User: This site on a CdiI immunity protein domain-containing protein from Clostridia mixes greasy side chains with charged ones, mostly on helices. How can a nanobody cover the nonpolar parts without stranding charges away from water?

Target sequence: MDNKHLIKGYDIFVNGEWDLSPFEHLYELACRDVIQEHINDFNETEKEEIKKLDRILIERAPLFYKALKGFLEAEQKNKPKSHWWWYLNEVVEGKLNPQVN

Starting nanobody: EVQLVESGGGVVQPGGSLRLSCAASGSTLSILIMYWYRQAAGIERELIATIISEDYTMYVDSVKGRFTISRDNSENTMYLQMNSLRAEDTGLYYCAALTPERRRWVKYWGQGTLVTVSS

Modelled complex:
């Protein structure tokens, strides 16, 4: 149970320095998948931090989509639409409205 | 600092199996994401398998169903079980680890272990 490291990993994706290849930054986004699978293991303070990061990602979706365009699209075949962070093209286009609680 | 050492490479016939190991030392509790990459002659190094934390795995299509990545907390070791090996799986296999440090990911590489699939 490495809740703090998972949130830190997602935080670095959203707010941190992007000095790796786009391919590695894609797998930083997979930390959000792990968070979702274990969401009930997070306390309320941690859930609020995740919500803040989700909000920032949604607000900046055009930037992240531009940076990861080809890699996001390649991965979408393996990801459900409920994991909206893989579908930033649809978020940008208004076709998908992520639910931030 | 993290140091990674691969082992378990060798020569195997098509259809055979190998198990690769990646032993981690140093600040191993900070490792969140681990990878296996492979590099065939004349081709860029490619990611083939990923494990996040202890149980979240992702694979590229070419190895899905044949390769299994796993991680042993007690031994600081990651494994790649390779089944149904094919000639195109021949290459140098590397492990890598990512640690979330301050405001960036820090990446560490092993030196690689050679896998040869041939008759």
């Amino acid at each position: 149970m490495d809740n703090k490291h998972l949130i830190k990993g997602y935080d670095i994706f959203v707010n941190g320095e992007w000095d790796l290849s786009p391919f590695e930054h894609l797998y930083e986004l997979a930390c959000r998948d792990v968070i979702q699978e274990h969401i009930n293991d997070f306390n309320e303070t941690e859930k609020e931090e995740i919500k803040k990061l989700d909000r920032i990602l949604i607000e900046r979706a055009p930037l992240f989509y531009k940076a990861l365009k080809g890699f996001l699209e390649a991965e979408q075949k393996n990801k459900p639409k409920s994991h909206w962070w893989w579908y930033l093209n649809e978020v940008v286009e208004g076709k998908l409205n992520p639910q931030v609680n | 600092e993290v140091q990674l050492v691969e082992s378990g490479g060798g020569v195997v016939q098509p259809g055979g199996s190998l198990r690769l190991s990646c032993a981690a030392s140093g600040s191993t509790l900070s490792i969140l994401i681990m990878y296996w990459y492979r590099q065939a002659a004349g081709i860029e190094r490619e990611l083939i398998a990923t494990i996040i934390s202890e149980d979240y795995t992702m694979y590229v299509d070419s190895v899905k169903g044949r390769f299994t990545i796993s991680r042993d907390n007690s031994e600081n070791t990651m494994y790649l079980q390779m089944n149904s090996l094919r000639a195109e799986d021949t290459g140098l296999y590397y492990c890598a680890a990512l640690t979330p440090e301050r405001r960036r990911w820090v990446k560490y590489w092993g030196q690689g272990t050679l896998v040869t699939v041939s008759s």

Model: A ranked series of mutants offers clues. All structures and binding effects here are computed, not measured. Each mutant is compared with the parent sequence, meaning the best design so far. Mutations are always in the binder, and numbering runs sequentially along each chain rather than by an antibody scheme.

User: Does Y56T with P100L strengthen or weaken the complex?

Model: Tyr56 in CDR2 hydrogen-bonds to target Asp33 and Lys79 and lies against Asp33, Val34 and Glu37, while Pro100 in CDR3 touches target Lys8. The pair is predicted to weaken it. No reliable bound structure emerges, and neither mutation can be blamed separately.

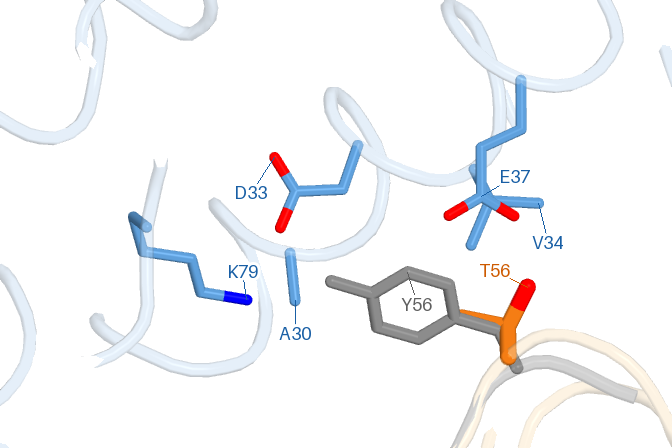
Y56T is overlaid on the parent's pose, with the old side chain gray, the new one orange, and target Asp33, Val34, Glu37 and Lys79 blue. The close-ups each come from a single predicted structure, whose polar contacts are dashed; the text goes by what most predictions agree on, which may be fewer bonds.

User: Leu98 in CDR3 rests on target Leu20. I'm worried L98W might wreck binding. Should I be?

Model: Yes, binding is predicted to worsen. The mutant's placement is uncertain, but a broad, rigid indole may not fit here.

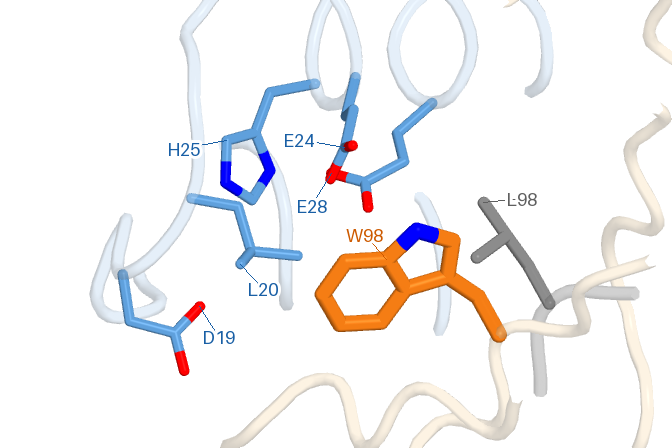
L98W is shown with target Leu20, Glu24 and Glu28.

User: Is R103S predicted to strengthen or weaken binding?

Model: Arg103 in CDR3 hydrogen-bonds to the backbone of target Asn15 and pairs backbone to backbone with target Glu17. Serine is predicted to weaken binding. Without a dependable structure the cause is unclear, though so small a residue might loosen the loop.

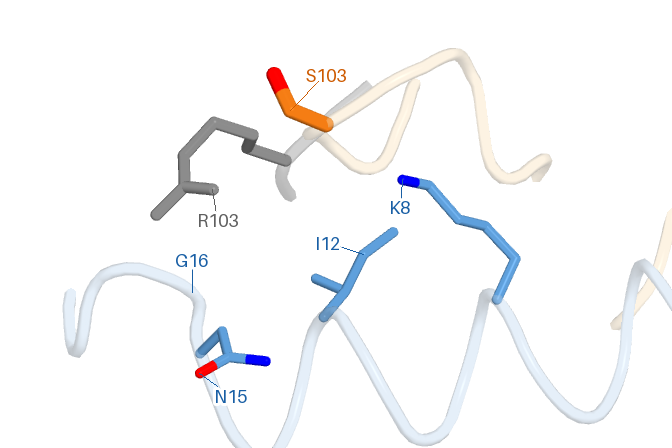
R103S is shown with target Ile12, Asn15 and Gly16.

User: Describe the change in predicted affinity from Y56F, at the tyrosine that bonds to target Asp33 and Lys79.

Model: Predicted affinity falls. The new contacts are unresolved, but phenylalanine lacks only the hydroxyl, which suggests that this group's hydrogen bonds matter.

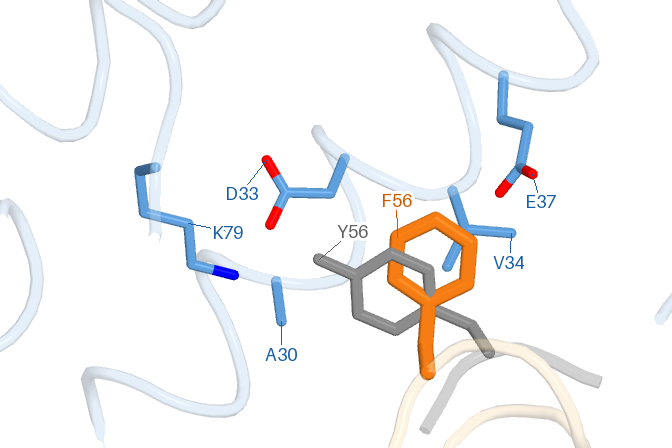
Y56F is shown with target Asp33, Val34 and Lys79.

User: Leu29 in CDR1 only grazes target His5. If L29D were made, would binding suffer?

Model: No, predicted binding improves, and L29D enters the parent sequence. Aspartate also just brushes His5, while contact with target Cys31 passes from binder Trp105 to Ile52. That hardly explains the gain, though a charge may suit a peripheral position better than a greasy group.

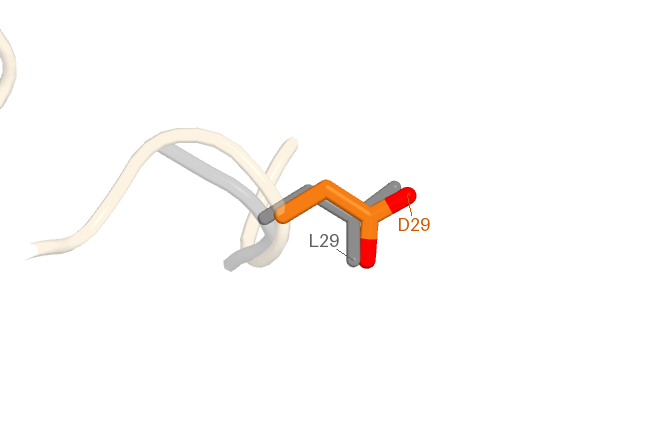
L29D is shown with no target residue close enough to draw.

User: In CDR2, Thr50 touches target Tyr27, and Tyr56 keeps its hydrogen bonds while covering target Ala30, Asp33 and Val34. Does T50W with Y56H strengthen or weaken the complex?

Model: It greatly weakens the modelled complex, leaving no trustworthy pose. Tryptophan may crowd Tyr27, or histidine may fall short of tyrosine's partners.

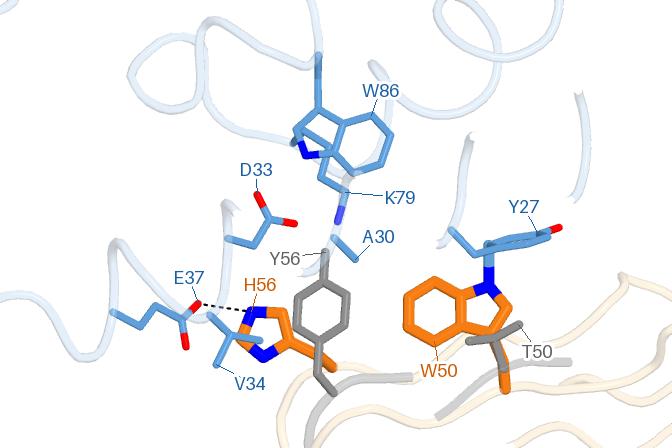
T50W and Y56H are shown with target Tyr27, Asp33, Lys79 and Trp86.

User: Leu32 in CDR1 sits against target His5 and Leu6. Should I worry about L32N?

Model: Yes, binding is predicted to worsen sharply. The arrangement is unresolved, but asparagine is close to leucine in size, so placing a polar amide in a nonpolar contact is the likely cost.

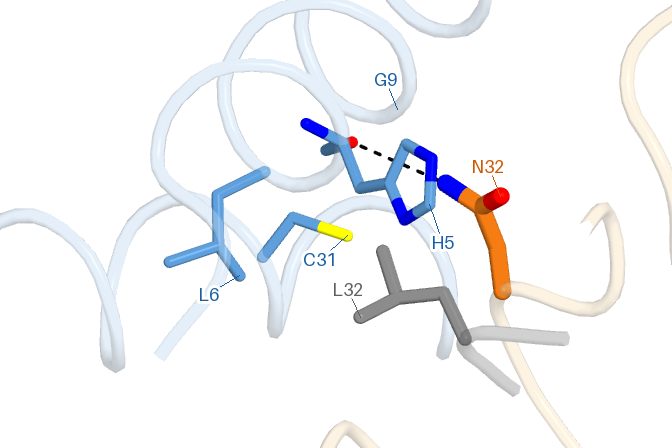
L32N is shown with target His5, Leu6 and Cys31.

User: Is I52F with K107Y predicted to strengthen or weaken binding?

Model: Ile52 in CDR2 nestles against target Ala30, Cys31 and Val34, and Lys107 in CDR3 forms a salt bridge with target Glu24. The pair is predicted to weaken binding greatly, with no reliable pose. Crowding against the helix, loss of the charge pair, or both could be responsible.

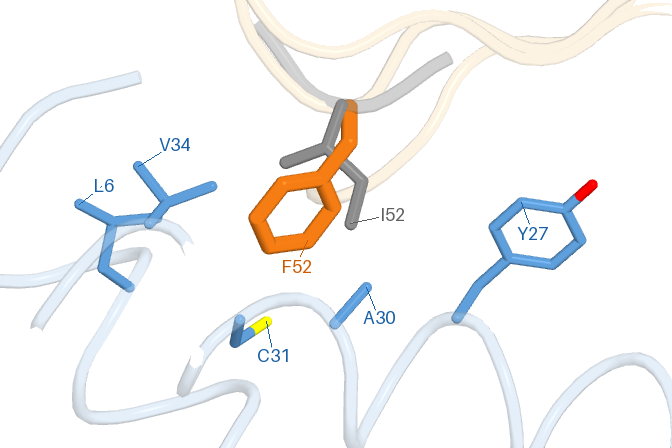
I52F is shown with target Ala30, Cys31 and Val34.

User: Describe what P100W does to predicted affinity, given that the proline touches target Lys8.

Model: Predicted affinity falls steeply, and the new contacts cannot be assigned. Proline restricts the backbone and may hold CDR3 in shape, whereas tryptophan removes that restraint and adds bulk.

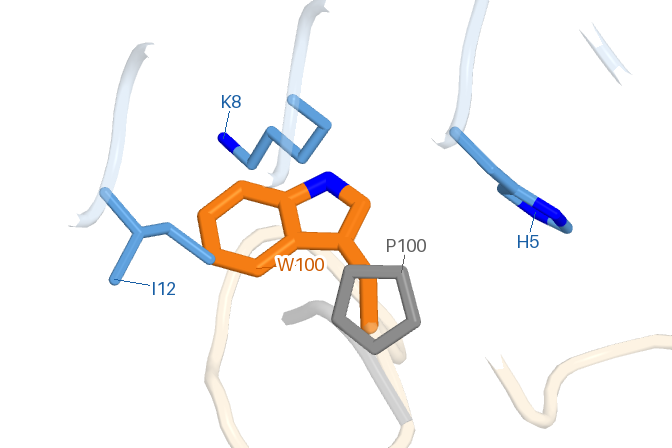
P100W is overlaid on the parent's pose beside target His5, Lys8 and Ile12.

User: Ser53 in CDR2 has no consistent contact with the target. Would binding suffer with S53A?

Model: No, it is expected to improve, so S53A joins L29D in the parent sequence. Ala53 touches target Met1, whose nonpolar side chain plausibly prefers a methyl group to a hydroxyl.

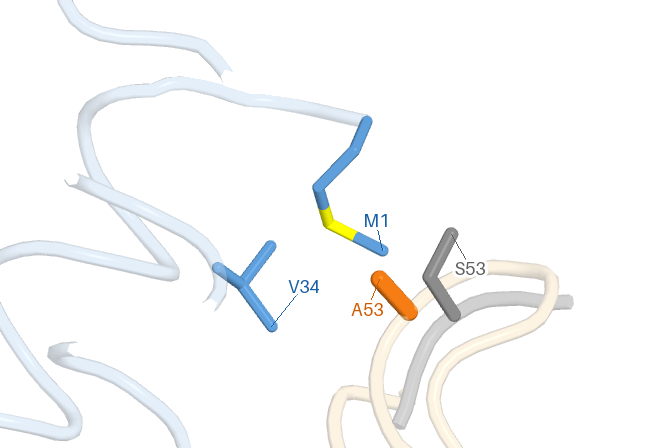
S53A is shown with target Met1 and Val34.

User: Binder Ile52 now touches target Ala30 and Val34, and the backbone of Arg102 in CDR3 hydrogen-bonds to target Lys8. Does I52H with R102N strengthen or weaken the complex?

Model: It is predicted to weaken it severely, and no clear binding mode emerges. A polar imidazole may suit that nonpolar patch poorly, but R102N could also contribute.

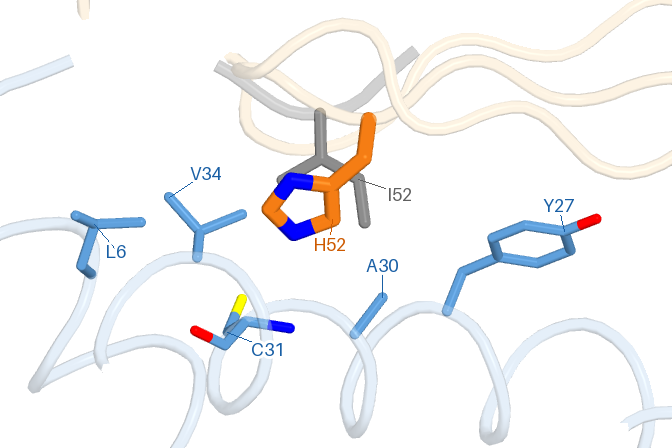
I52H is shown with target Ala30, Cys31 and Val34.

User: I'm worried about R102Y, given that same backbone bond to target Lys8. Should I be?

Model: No, it seems to leave predicted binding alone, and the parent sequence stays. Tyr102 makes no lasting target contact, and binder Arg103 loses its bond to target Asn15, so neither hydrogen bond appears essential.

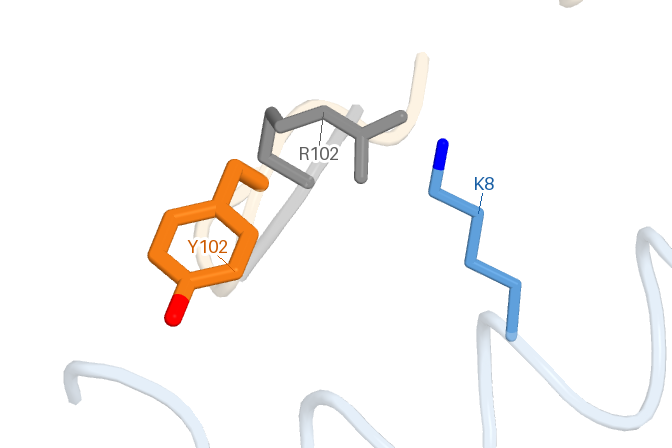
R102Y is shown with target Lys8.

User: Is P100L alone, replacing the proline against target Lys8, predicted to strengthen or weaken binding?

Model: It is predicted to weaken it greatly, without a dependable structure. Since leucine and tryptophan both fare badly, proline's compact shape or backbone restraint probably matters more than added greasy surface.

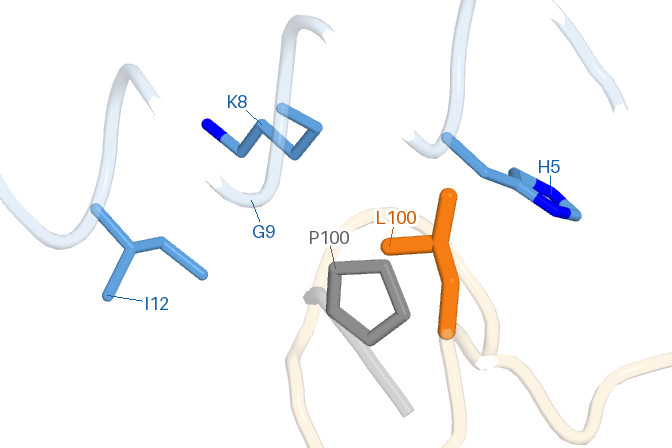
P100L is shown with target His5, Lys8, Gly9 and Ile12.

User: Describe the change in predicted affinity from R103N, where arginine bonds to the backbones of target Asn15 and Glu17.

Model: Predicted affinity holds steady, and the mutation is not carried forward. Asn103 keeps the backbone bond to Glu17 and leans against that residue, while the Asn15 bond and binder Val60's contact with target Phe23 disappear. Asparagine may preserve the backbone pairing better than serine does.

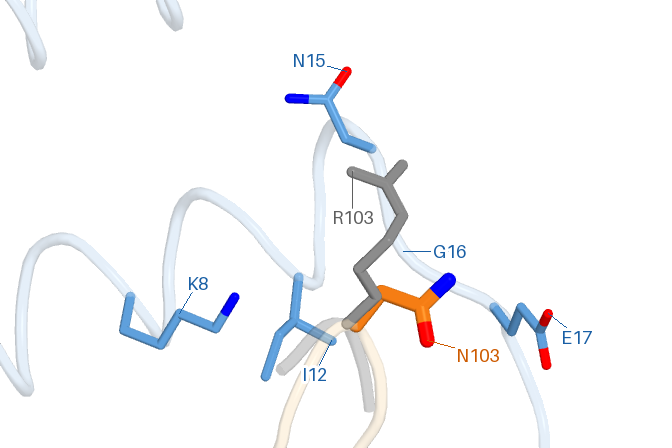
R103N is shown with target Asn15, Gly16 and Glu17.

User: Binder Tyr56 lies along target Ala30, Asp33, Val34 and Glu37, bonding to Asp33 and Lys79. If Y56R were made, would binding suffer?

Model: Yes, predicted binding suffers badly. Arg56 forms salt bridges with Asp33 and Glu37 but brings its positive charge close to Lys79. That repulsion and the lost ring packing probably outweigh the new charge pairs.

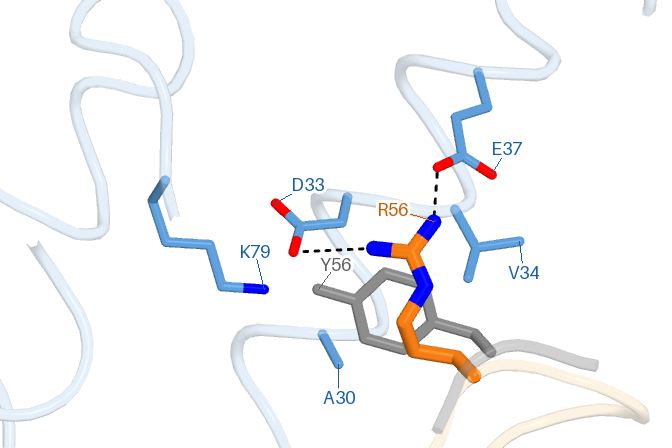
Y56R is shown with target Asp33, Glu37 and Lys79.

User: Trp105 in CDR3 covers target Gly9, Ile12, Leu20 and Glu28, and hydrogen-bonds to Glu28. Does W105L strengthen or weaken the complex?

Model: It greatly weakens the predicted complex. Leu105 reaches only Ile12 and Glu28, with no hydrogen bond. Elsewhere, binder Ile33 meets target Cys31 and binder Val60 leaves target Phe23. Glycine leaves a hollow on a helix surface, and leucine probably fills the space over Gly9 less well than a flat ring.

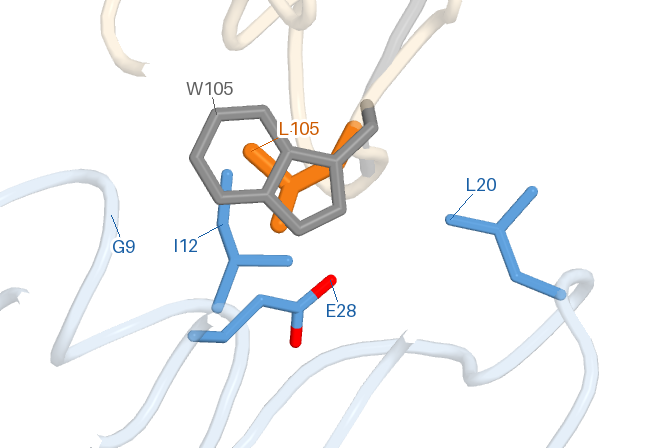
W105L is shown with target Gly9, Ile12, Leu20 and Glu28.

User: Should I worry about L98K with W105F? Binder Leu98 now just skims target Leu20, and Trp105 has the contacts just described.

Model: No, predicted binding improves greatly, and both mutations enter the parent sequence. Lys98 forms a salt bridge with target Glu28 and hydrogen-bonds to the backbone of target Glu24. Phe105 still covers target Gly9, Ile12 and Glu28. Binder Glu54 gains contact with target Met1, while binder Val60 loses target Phe23. Lysine may take over as Glu28's polar partner while phenylalanine supplies the ring, but this mutant cannot divide the credit.

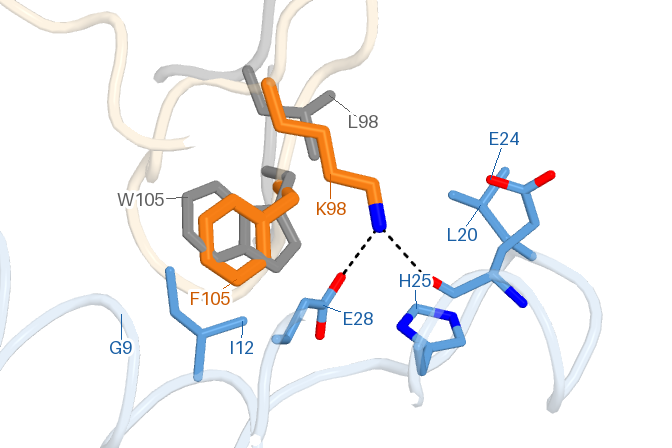
L98K and W105F are shown with target Gly9, Ile12, Glu24 and Glu28.

User: Is K98L, replacing the lysine that engages target Glu24 and Glu28, predicted to strengthen or weaken binding?

Model: It is predicted to weaken it, so Lys98 stays. Leucine loses those polar bonds and scarcely reaches target Leu20, while binder Ile33 and Ile52 lose touch with target Glu28 and Cys31, respectively. This isolates a contribution from lysine when Phe105 is present, probably through charge pairing.

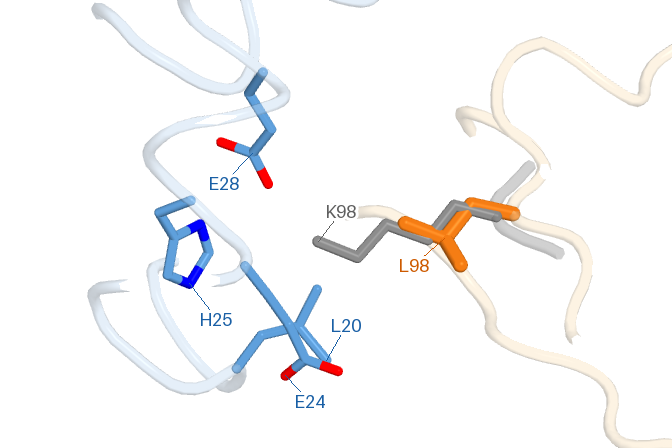
K98L is shown with target Leu20, Glu24, His25 and Glu28.

User: Tyr35 in CDR1 and Thr50 in CDR2 both touch target Tyr27. Describe the change in predicted affinity from Y35W with T50Y.

Model: Predicted affinity falls sharply. Both new rings still touch Tyr27, binder Ile33 shifts from target Glu28 to Tyr27, and binder Lys107 gains packing against target Glu24. However, the binder's framework loses the Tyr37 hydrogen bond to target Glu24 and the Leu47 contact with target Phe23. Extra bulk from either mutation may displace these neighbors.

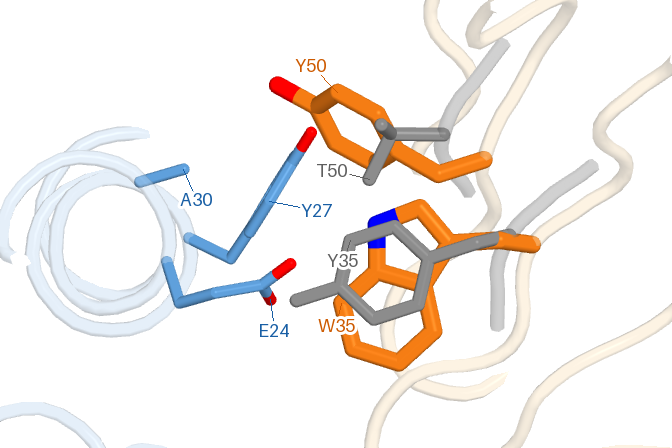
Y35W and T50Y are shown with target Glu24, Tyr27 and Ala30.

User: Which design comes out best overall?

Model: The one carrying L29D, S53A, L98K and W105F. Its predicted binding is far better than the starting nanobody's, and its interface is modelled with confidence.

Final sequence: EVQLVESGGGVVQPGGSLRLSCAASGSTDSILIMYWYRQAAGIERELIATIIAEDYTMYVDSVKGRFTISRDNSENTMYLQMNSLRAEDTGLYYCAAKTPERRRFVKYWGQGTLVTVSS

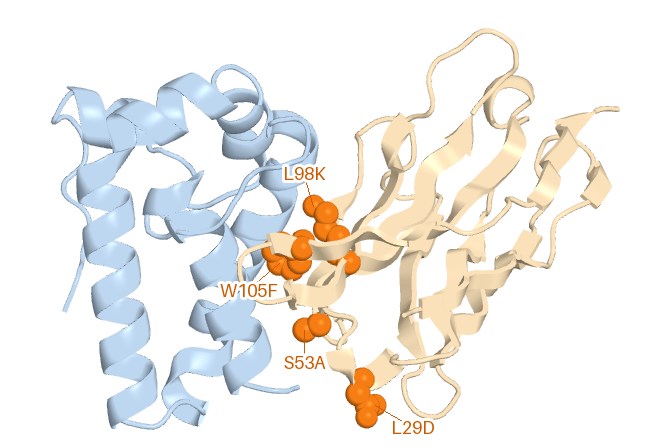
The whole final complex is shown with the target pale blue, the binder pale orange, and side chains that differ from the start as orange spheres.

User: So what does this target want from a binder?

Model: The predictions favor snug nonpolar packing with well-placed polar partners. On the binder, that means aliphatic Leu32 against target His5 and Cys31, and probably Ile52 against target Ala30, Cys31 and Val34. Binder position 56 does best with tyrosine, whose ring lies along the helix while its hydroxyl can reach target Asp33 and Lys79. At the edges, the predictions prefer binder Ala53 and Asp29.

In CDR3, they favor a positive Lys98 facing target Glu28, an aromatic ring at 105 over target Gly9 and Ile12, and proline at 100. Binder Lys107 pairs with target Glu24, though its contribution is not isolated. Binder positions 102 and 103 allow some freedom, accepting tyrosine and asparagine respectively, although serine at 103 fares worse.

The predictions argue against a polar amide at binder position 32, tryptophan at 98, larger side chains at 100, leucine at 105 and, with less certainty, extra bulk around target Tyr27. They also disfavor arginine at binder position 56, where the new salt bridges come at the price of lost packing and a like charge next door.